# Substitutions in a nanobody against a flatworm ferredoxin domain

The target is a 2Fe-2S ferredoxin-type domain-containing protein from Platyhelminthes, possibly just one domain of it.

Target sequence: MNRFFRVQLTFEWPDGGGRKTVQANVGDTLFDVVLNNNLDIDGFGACDGELACSTCHLILSDDVYNRLPNPPSEEELDLLDTAPLITDTSRLGCQVIVSEEMDGALIKIPEFVFDTRP

Starting nanobody (VHH): QVQLVETGGGLVQAGGSLRLSCAASGRTISNYIMAWFRQAPGTEREFVALIFPNGYTLYADSVKGRFVISRDNDKNMAYLQMNSLKSEDTAIYYCGAVDIKRARSVLDPDKYDYWGQGTQVTVSS

Predicted starting complex, target first:
């Protein structure tokens, strides 16, 4: 296994909740990064990364969003359309694969998530 | 449900070139990450290169600048052009695939759902 491809990502909590910078392995998802680093995000990942909910909702900067190697699928967009606090640069963390281009990226955590599974 | 078949392996002199092909059947690969891994005797299967549906590529440092991965979604094919081959490139090369929606830890061979049988590449000095 070749695991030396790593980047730094900074997660920002809402309402002055601070920031935390972590190491992320290229090829992992942002969902994996949150779990592997035990980031404290209430309600995160209710469907365990199965693209069946919107609780892994994360907010990217415009430049990072536009540089990602995989755009959101129609299924991801449908889930995001039902998510609270959605922005133009929102993604589901289980669908964002960490790439070298993400080194130094700032990722914002929305104020809350709901499990919106019908 | 996806079947993968590698071709193009063989014996080549150091400094030479080979082009590996991976033919997919059963489903279109248009939504799949396609990857090449290799395995020499007594070692673990090692990441070589991958390519996303949109054409984003990633290479192992040991092959960067010498190997080029590509895909042709219309023909349901992935390719690995291997140039400036070295004796340490000798291995069985495997084509792997995983649906982009399921993909995670994509440098880990255990995270790929489909594999070909492998094709032997032998580089003689």
């Amino acid at each position: 296994m070749n695991r030396f491809f790593r980047v730094q990502l900074t997660f920002e909590w809402p309402d002055g909740g601070g920031r935390k910078t972590v190491q992320a392995n290229v090829g992992d998802t942002l969902f994996d990064v949150v779990l592997n680093n035990n980031l404290d995000i209430d309600g995160f990942g209710a469907c365990d990364g199965e693209l069946a909910c919107s609780t892994c909702h994360l907010i990217l900067s415009d430049d990072v969003y536009n540089r990602l190697p995989n755009p959101p699928s129609e299924e991801e967009l449908d889930l995001l359309d039902t998510a609270p606090l959605i922005t133009d640069t929102s993604r589901l963390g289980c669908q964002v694969i960490v790439s070298e281009e993400m080194d130094g990226a700032l990722i914002k955590i929305p104020e809350f998530v709901f499990d919106t599974r019908p | 449900q996806v079947q993968l078949v590698e071709t193009g392996g063989g014996l080549v002199q150091a400094g030479g070139s080979l082009r590996l092909s991976c033919a997919a059947s059963g489903r279109t690969i248009s939504n799949y990450i396609m990857a090449w891994f290799r395995q020499a005797p007594g070692t673990e299967r090692e990441f070589v290169a991958l390519i996303f549906p949109n054409g984003y590529t990633l290479y192992a440092d040991s092959v960067k600048g010498r190997f080029v991965i590509s895909r042709d979604n219309d023909k349901n094919m992935a390719y690995l052009q291997m140039n400036s081959l070295k004796s340490e490139d000798t291995a069985i090369y495997y084509c792997g695939a995983v649906d982009i929606k399921r993909a995670r830890s994509v440098l880990d061979p255990d995270k790929y759902d489909y594999w070909g049988q492998g094709t032997q590449v032998t580089v003689s000095s």

Numbering is sequential along each chain, not by an antibody scheme. The site spans loops and helices of the target, including Phe5, Val26 to Asp32, Pro69 to Glu75, and Cys94 to Glu101. The nanobody meets it mainly through CDR2 and CDR3, and every substitution is in the nanobody. All structures and binding effects are predictions, not measurements, and may be mistaken.

Mutant 1. N54L replaces a CDR2 asparagine that packs against target Pro69 and hydrogen-bonds to its backbone. Predicted affinity rises, and this becomes the best design so far. Leu54 gives up the bond and rests on target Pro71. Asparagine may be a poor fit beside these prolines, its hydrogen bond not repaying the cost of shedding water.

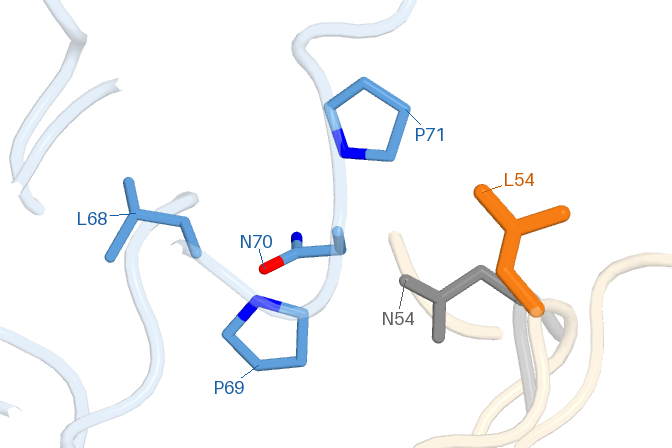
N54L beside target Pro69, Asn70 and Pro71, with the old side chain gray, the new one orange and target residues blue. Throughout, dashed lines are the polar contacts of just the one model drawn; some don't hold up in repeat predictions, and the text doesn't count them.

Mutant 2. V106D and L107I alter CDR3, where Val106 packs on target Gly27 and shares a backbone hydrogen bond with it, and Leu107 lies against target Phe5. Predicted affinity falls sharply, and both are dropped. The mutant has no reliable docked position. Burying a charge at 106 is a plausible cause, though the effect of Ile107 cannot be separated.

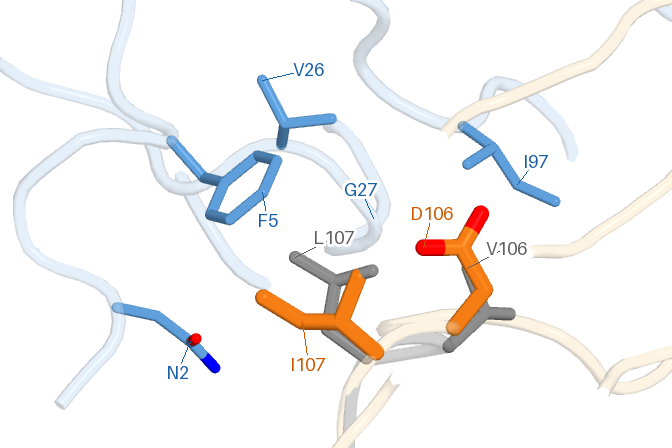
V106D and L107I, overlaid on the earlier design's pose, near target Phe5, Val26, Gly27 and Ile97.

Mutant 3. L54G removes the side chain resting on target Pro71. Predicted affinity is about the same, and Leu54 stays. Gly54 makes no lasting target contact, while nanobody Arg104 picks up target Phe31. The earlier gain may therefore owe more to losing asparagine than to leucine's packing.

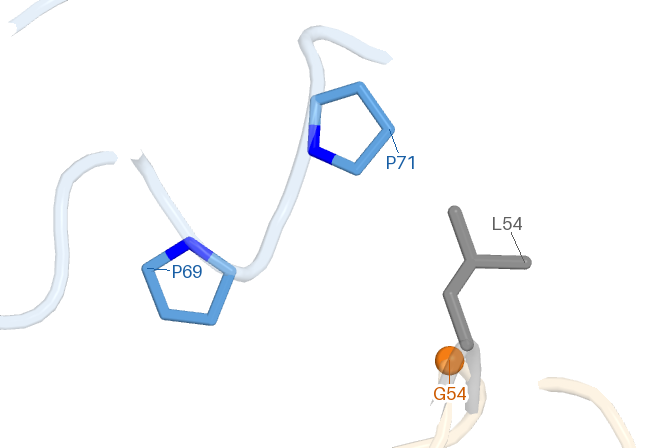
L54G near target Pro69 and Pro71.

Mutant 4. K101Q and R104K change two CDR3 residues. Lys101 forms a salt bridge with target Glu75, packs on Leu51 and bonds through its backbone to Gln95, while Arg104 pairs with target Asp32. Predicted affinity falls, so neither is kept. Gln101 retains the backbone bond and adds a hydrogen bond to target Ser73, but Lys104 only grazes the surface. Both salt bridges are gone, and either loss could be responsible.

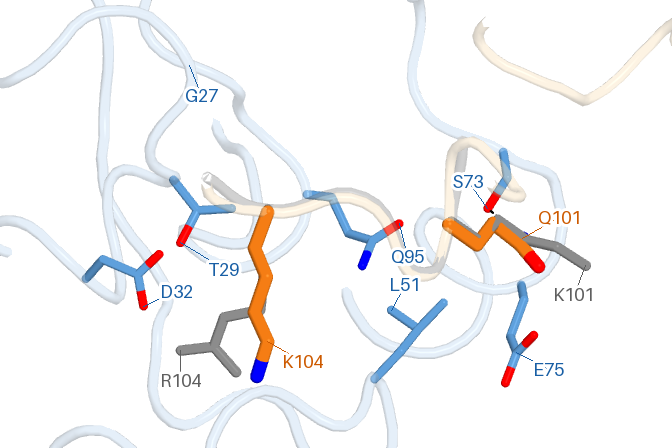
K101Q and R104K with target Asp32, Leu51, Ser73, Glu75 and Gln95.

Mutant 5. F52Y adds a hydroxyl to the CDR2 ring that sits against target Pro69, Asn70 and Ile97. The result is a large fall in predicted affinity, and Phe52 stays. Tyr52 touches the same residues, so the contacts do not explain it. The hydroxyl may be crowded, or buried without a partner.

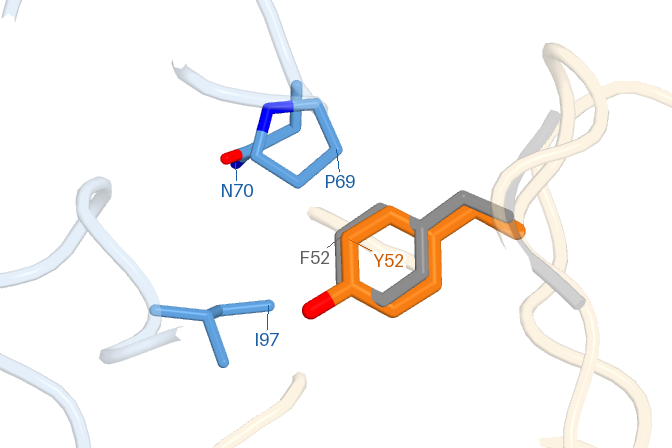
F52Y against target Pro69, Asn70 and Ile97.

Mutant 6. Y56W enlarges a CDR2 aromatic that lies on target Pro69 and Ser99. Predicted affinity falls, and the tyrosine is retained. Trp56 still packs on Pro69 and gains a hydrogen bond to its backbone, but leaves Ser99. The larger ring probably fits less well between the two target segments.

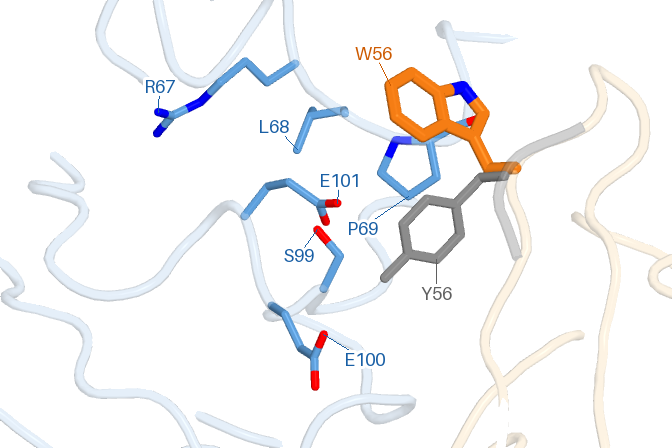
Y56W near target Pro69, Ser99 and Glu101.

Mutant 7. L58M and Y59R change neighbors in CDR2. Leu58 contacts target Phe5, Val26 and Glu100, whereas Tyr59 only brushes Phe5. Predicted affinity rises, and both join Leu54 in the best design so far. Met58 settles on target Val26 and Ser99, and Arg59 has no stable contact. Nanobody Tyr56 now reaches target Glu101, and nanobody Val106 reaches target Ile97. Flexible methionine may let the surfaces fit more closely, or arginine may suit the acidic target from a distance; the credit cannot be divided.

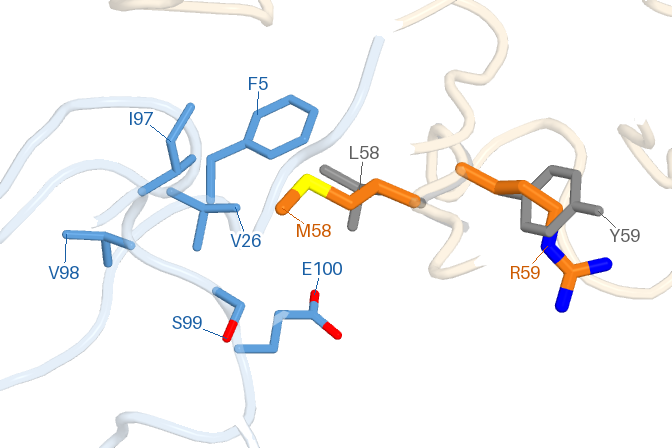
L58M and Y59R near target Phe5, Val26, Ser99 and Glu100.

Mutant 8. I33A trims a CDR1 residue that lightly touches target Ile97. With it, S105R replaces a CDR3 serine that hydrogen-bonds to target Asp28 and, backbone to backbone, to Gly27. Predicted affinity falls steeply, and the pair is discarded. Ala33 makes no consistent contact, and Arg105 keeps only the Gly27 bond. These small contact changes hardly account for the drop. Arginine may be too bulky here, or Ile33 may support the binding loops.

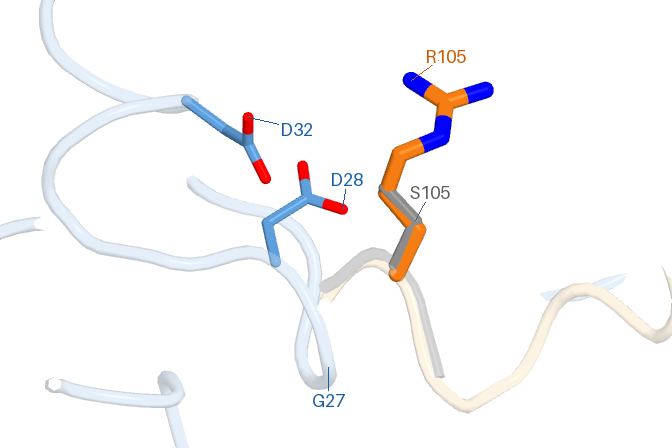
S105R beside target Gly27, Asp28 and Asp32.

Mutant 9. R104K, now alone, swaps the partner of target Asp32 for another positive residue. Predicted affinity falls, and Arg104 stays. Lys104 skims target Gly27, Thr29 and Asp32 without a salt bridge. Charge alone seems insufficient; arginine's reach and broad guanidinium group probably make the pairing possible.

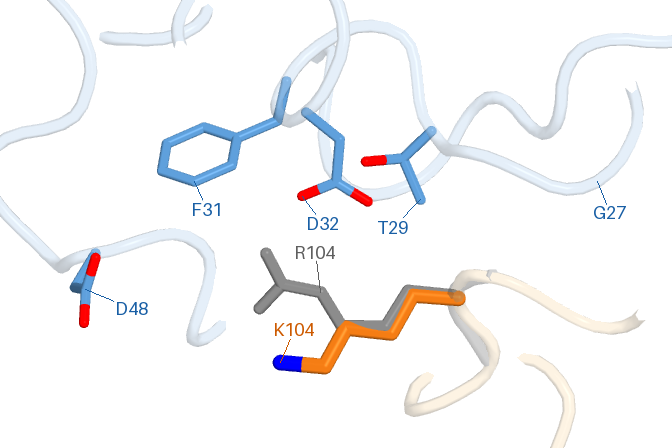
R104K near target Gly27, Thr29 and Asp32.

Mutant 10. M58L restores leucine where methionine contacts target Val26 and Ser99. K101A cuts back the lysine that pairs with target Glu75 and packs on Leu51 and Ser73. Together they lower predicted affinity and are set aside. Leu58 returns to target Phe5 and Glu100, and Ala101 keeps only its backbone bond to target Gln95. Nanobody Tyr56 loses its packing and hydrogen bond with target Glu101, and nanobody Val106 leaves target Ile97. Those contacts seem to follow Met58, but the missing salt bridge could equally explain the fall.

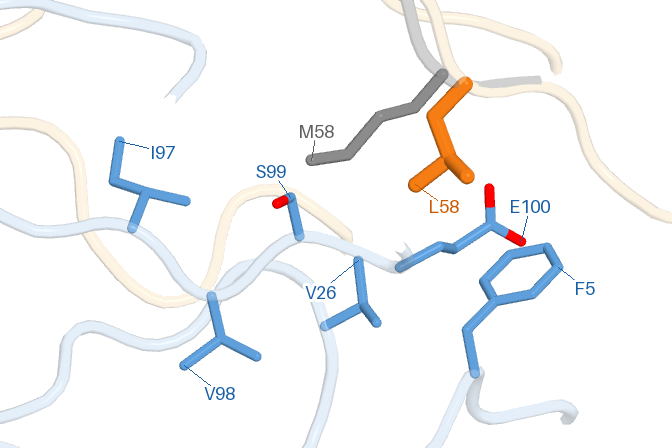
M58L among target Phe5, Val26, Ser99 and Glu100.

Mutant 11. S105G removes the hydroxyl that bonds to target Asp28. Predicted affinity holds level, and the best design so far keeps its serine. Gly105 preserves the backbone bond to target Gly27, and nanobody Leu107 gains target Val26. The Asp28 bond appears dispensable, so its loss is unlikely to explain mutant 8.

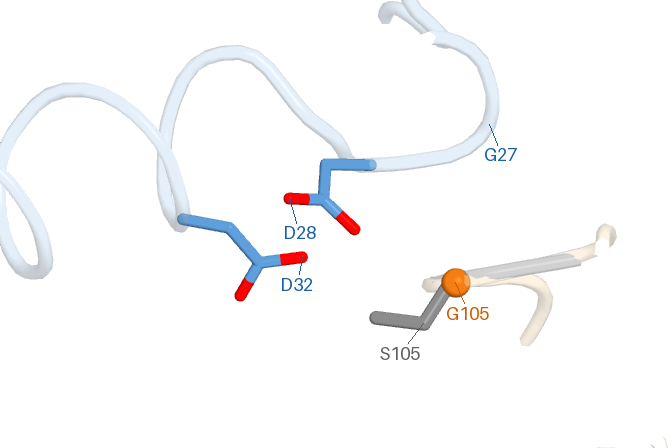
S105G beside target Gly27 and Asp28.

Mutant 12. I100V shortens a CDR3 residue lying on target Asn70, and K101H replaces the lysine paired with target Glu75. Predicted affinity falls, and neither is carried forward. Val100 still touches Asn70, and nanobody Leu107 adds target Val26. His101 holds target Ser73 and the Gln95 backbone bond but loses Glu75 and Leu51. Histidine, shorter and mostly uncharged, is the likelier cause.

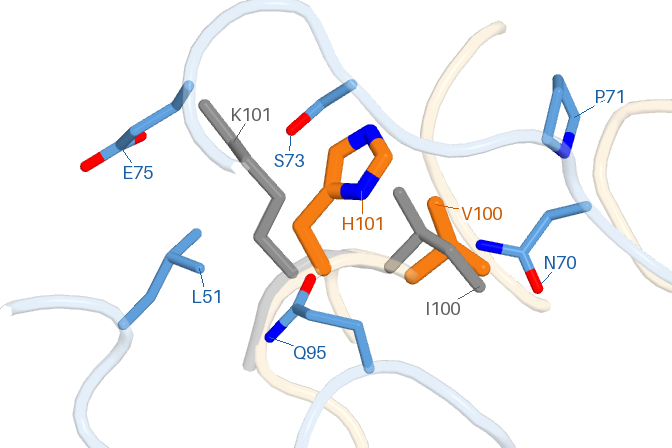
K101H and I100V with target Leu51, Asn70, Ser73, Glu75 and Gln95.

Mutant 13. R104N puts a short, neutral amide in place of the arginine paired with target Asp32. Predicted affinity falls, leaving Arg104 in place. Like lysine, Asn104 makes only glancing contact with target Gly27, Thr29 and Asp32. Two isolated substitutions now point to the value of this salt bridge.

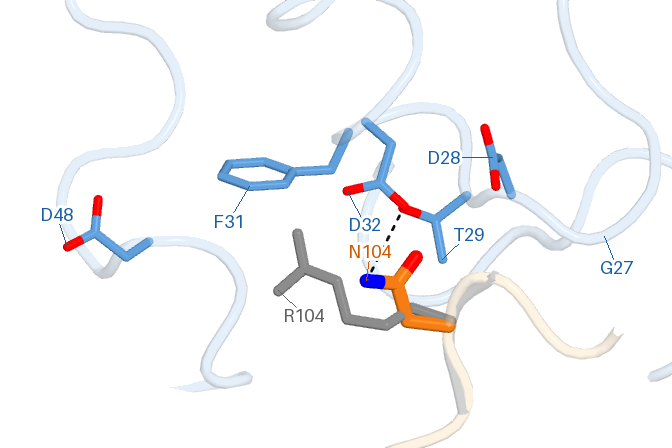
R104N near target Gly27, Thr29 and Asp32.

Mutant 14. A103E and V106I enlarge two CDR3 residues. Ala103 sits at the edge of contact with target Thr29, Cys94 and Ile97, and Val106 fits against target Gly27 and Ile97. A steep fall in predicted affinity rules out the pair. No dependable binding pose emerges. Glutamate may bring charge into a tight space on an already acidic target, or isoleucine may push the loop off Gly27.

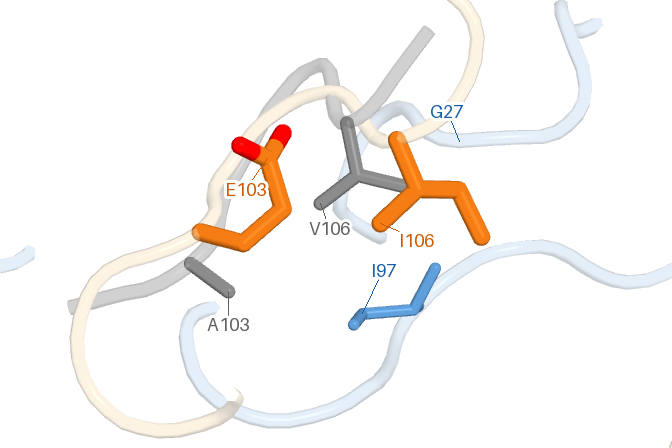
A103E and V106I near target Gly27 and Ile97.

Mutant 15. I100V again trims the residue on target Asn70, this time with L107F at the target Phe5 contact. Predicted affinity is essentially unchanged, and neither is adopted. Val100 keeps Asn70, and Phe107 shifts to target Phe4, Val26 and Gly27. Nanobody Phe52 regains target Asn70, while nanobody Val106 loses target Ile97. These exchanges may balance out, and the apparent tolerance of Val100 further implicates histidine in mutant 12.

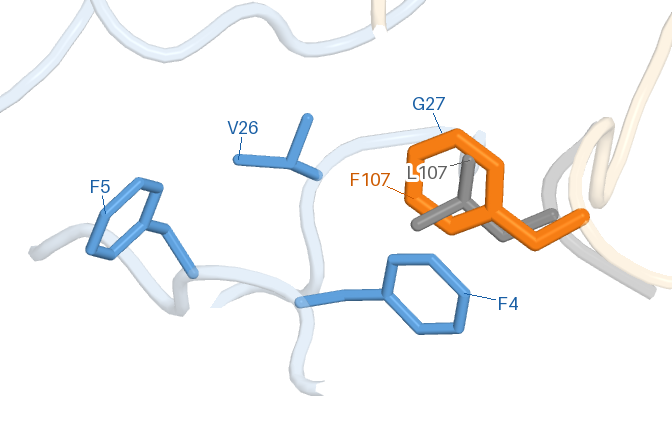
L107F near target Phe4, Phe5, Val26 and Gly27.

The best design overall is mutant 7, carrying N54L, L58M and Y59R. Its predicted affinity is far above that of the starting nanobody, and its interface is modelled with confidence.

Final sequence: QVQLVETGGGLVQAGGSLRLSCAASGRTISNYIMAWFRQAPGTEREFVALIFPLGYTMRADSVKGRFVISRDNDKNMAYLQMNSLKSEDTAIYYCGAVDIKRARSVLDPDKYDYWGQGTQVTVSS

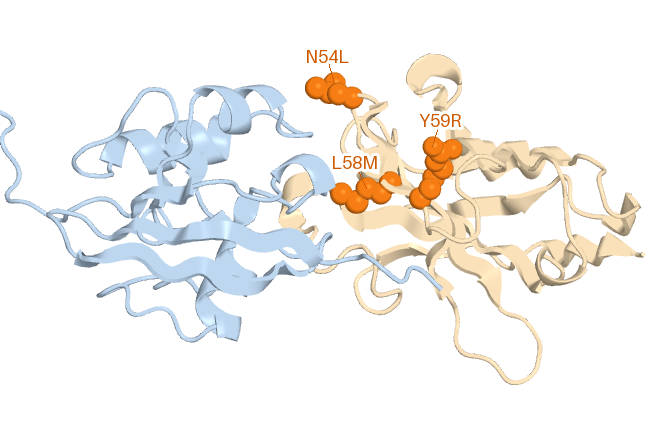
The final complex, with the target pale blue, the nanobody pale orange and side chains that differ from the start as orange spheres.

In CDR3, the predictions favor long, positive side chains facing the target's acids: Arg104 for Asp32 and, though never changed alone, Lys101 for Glu75. The backbone at nanobody positions 105 and 106 bonds to target Gly27, with serine or glycine suiting 105 and the compact Ala103 and Val106 best left as they are. Nanobody positions 100 and 107 appear to accept some hydrophobic variation.

In CDR2, they favor Phe52 on target Pro69 and Ile97, Tyr56 spanning target Pro69, Ser99 and Glu101, and Met58 on target Val26, accompanied by Arg59. Leucine or glycine is preferred to asparagine at 54. From the framework, Phe47 packs on target Phe5 and Lys64 pairs with target Glu100, though neither was varied.

The predictions argue against tyrosine at nanobody position 52, tryptophan at 56, and substitutions that break either CDR3 salt bridge. They also disfavor added bulk or charge at 103, 105 and 106, although that evidence comes only from paired substitutions.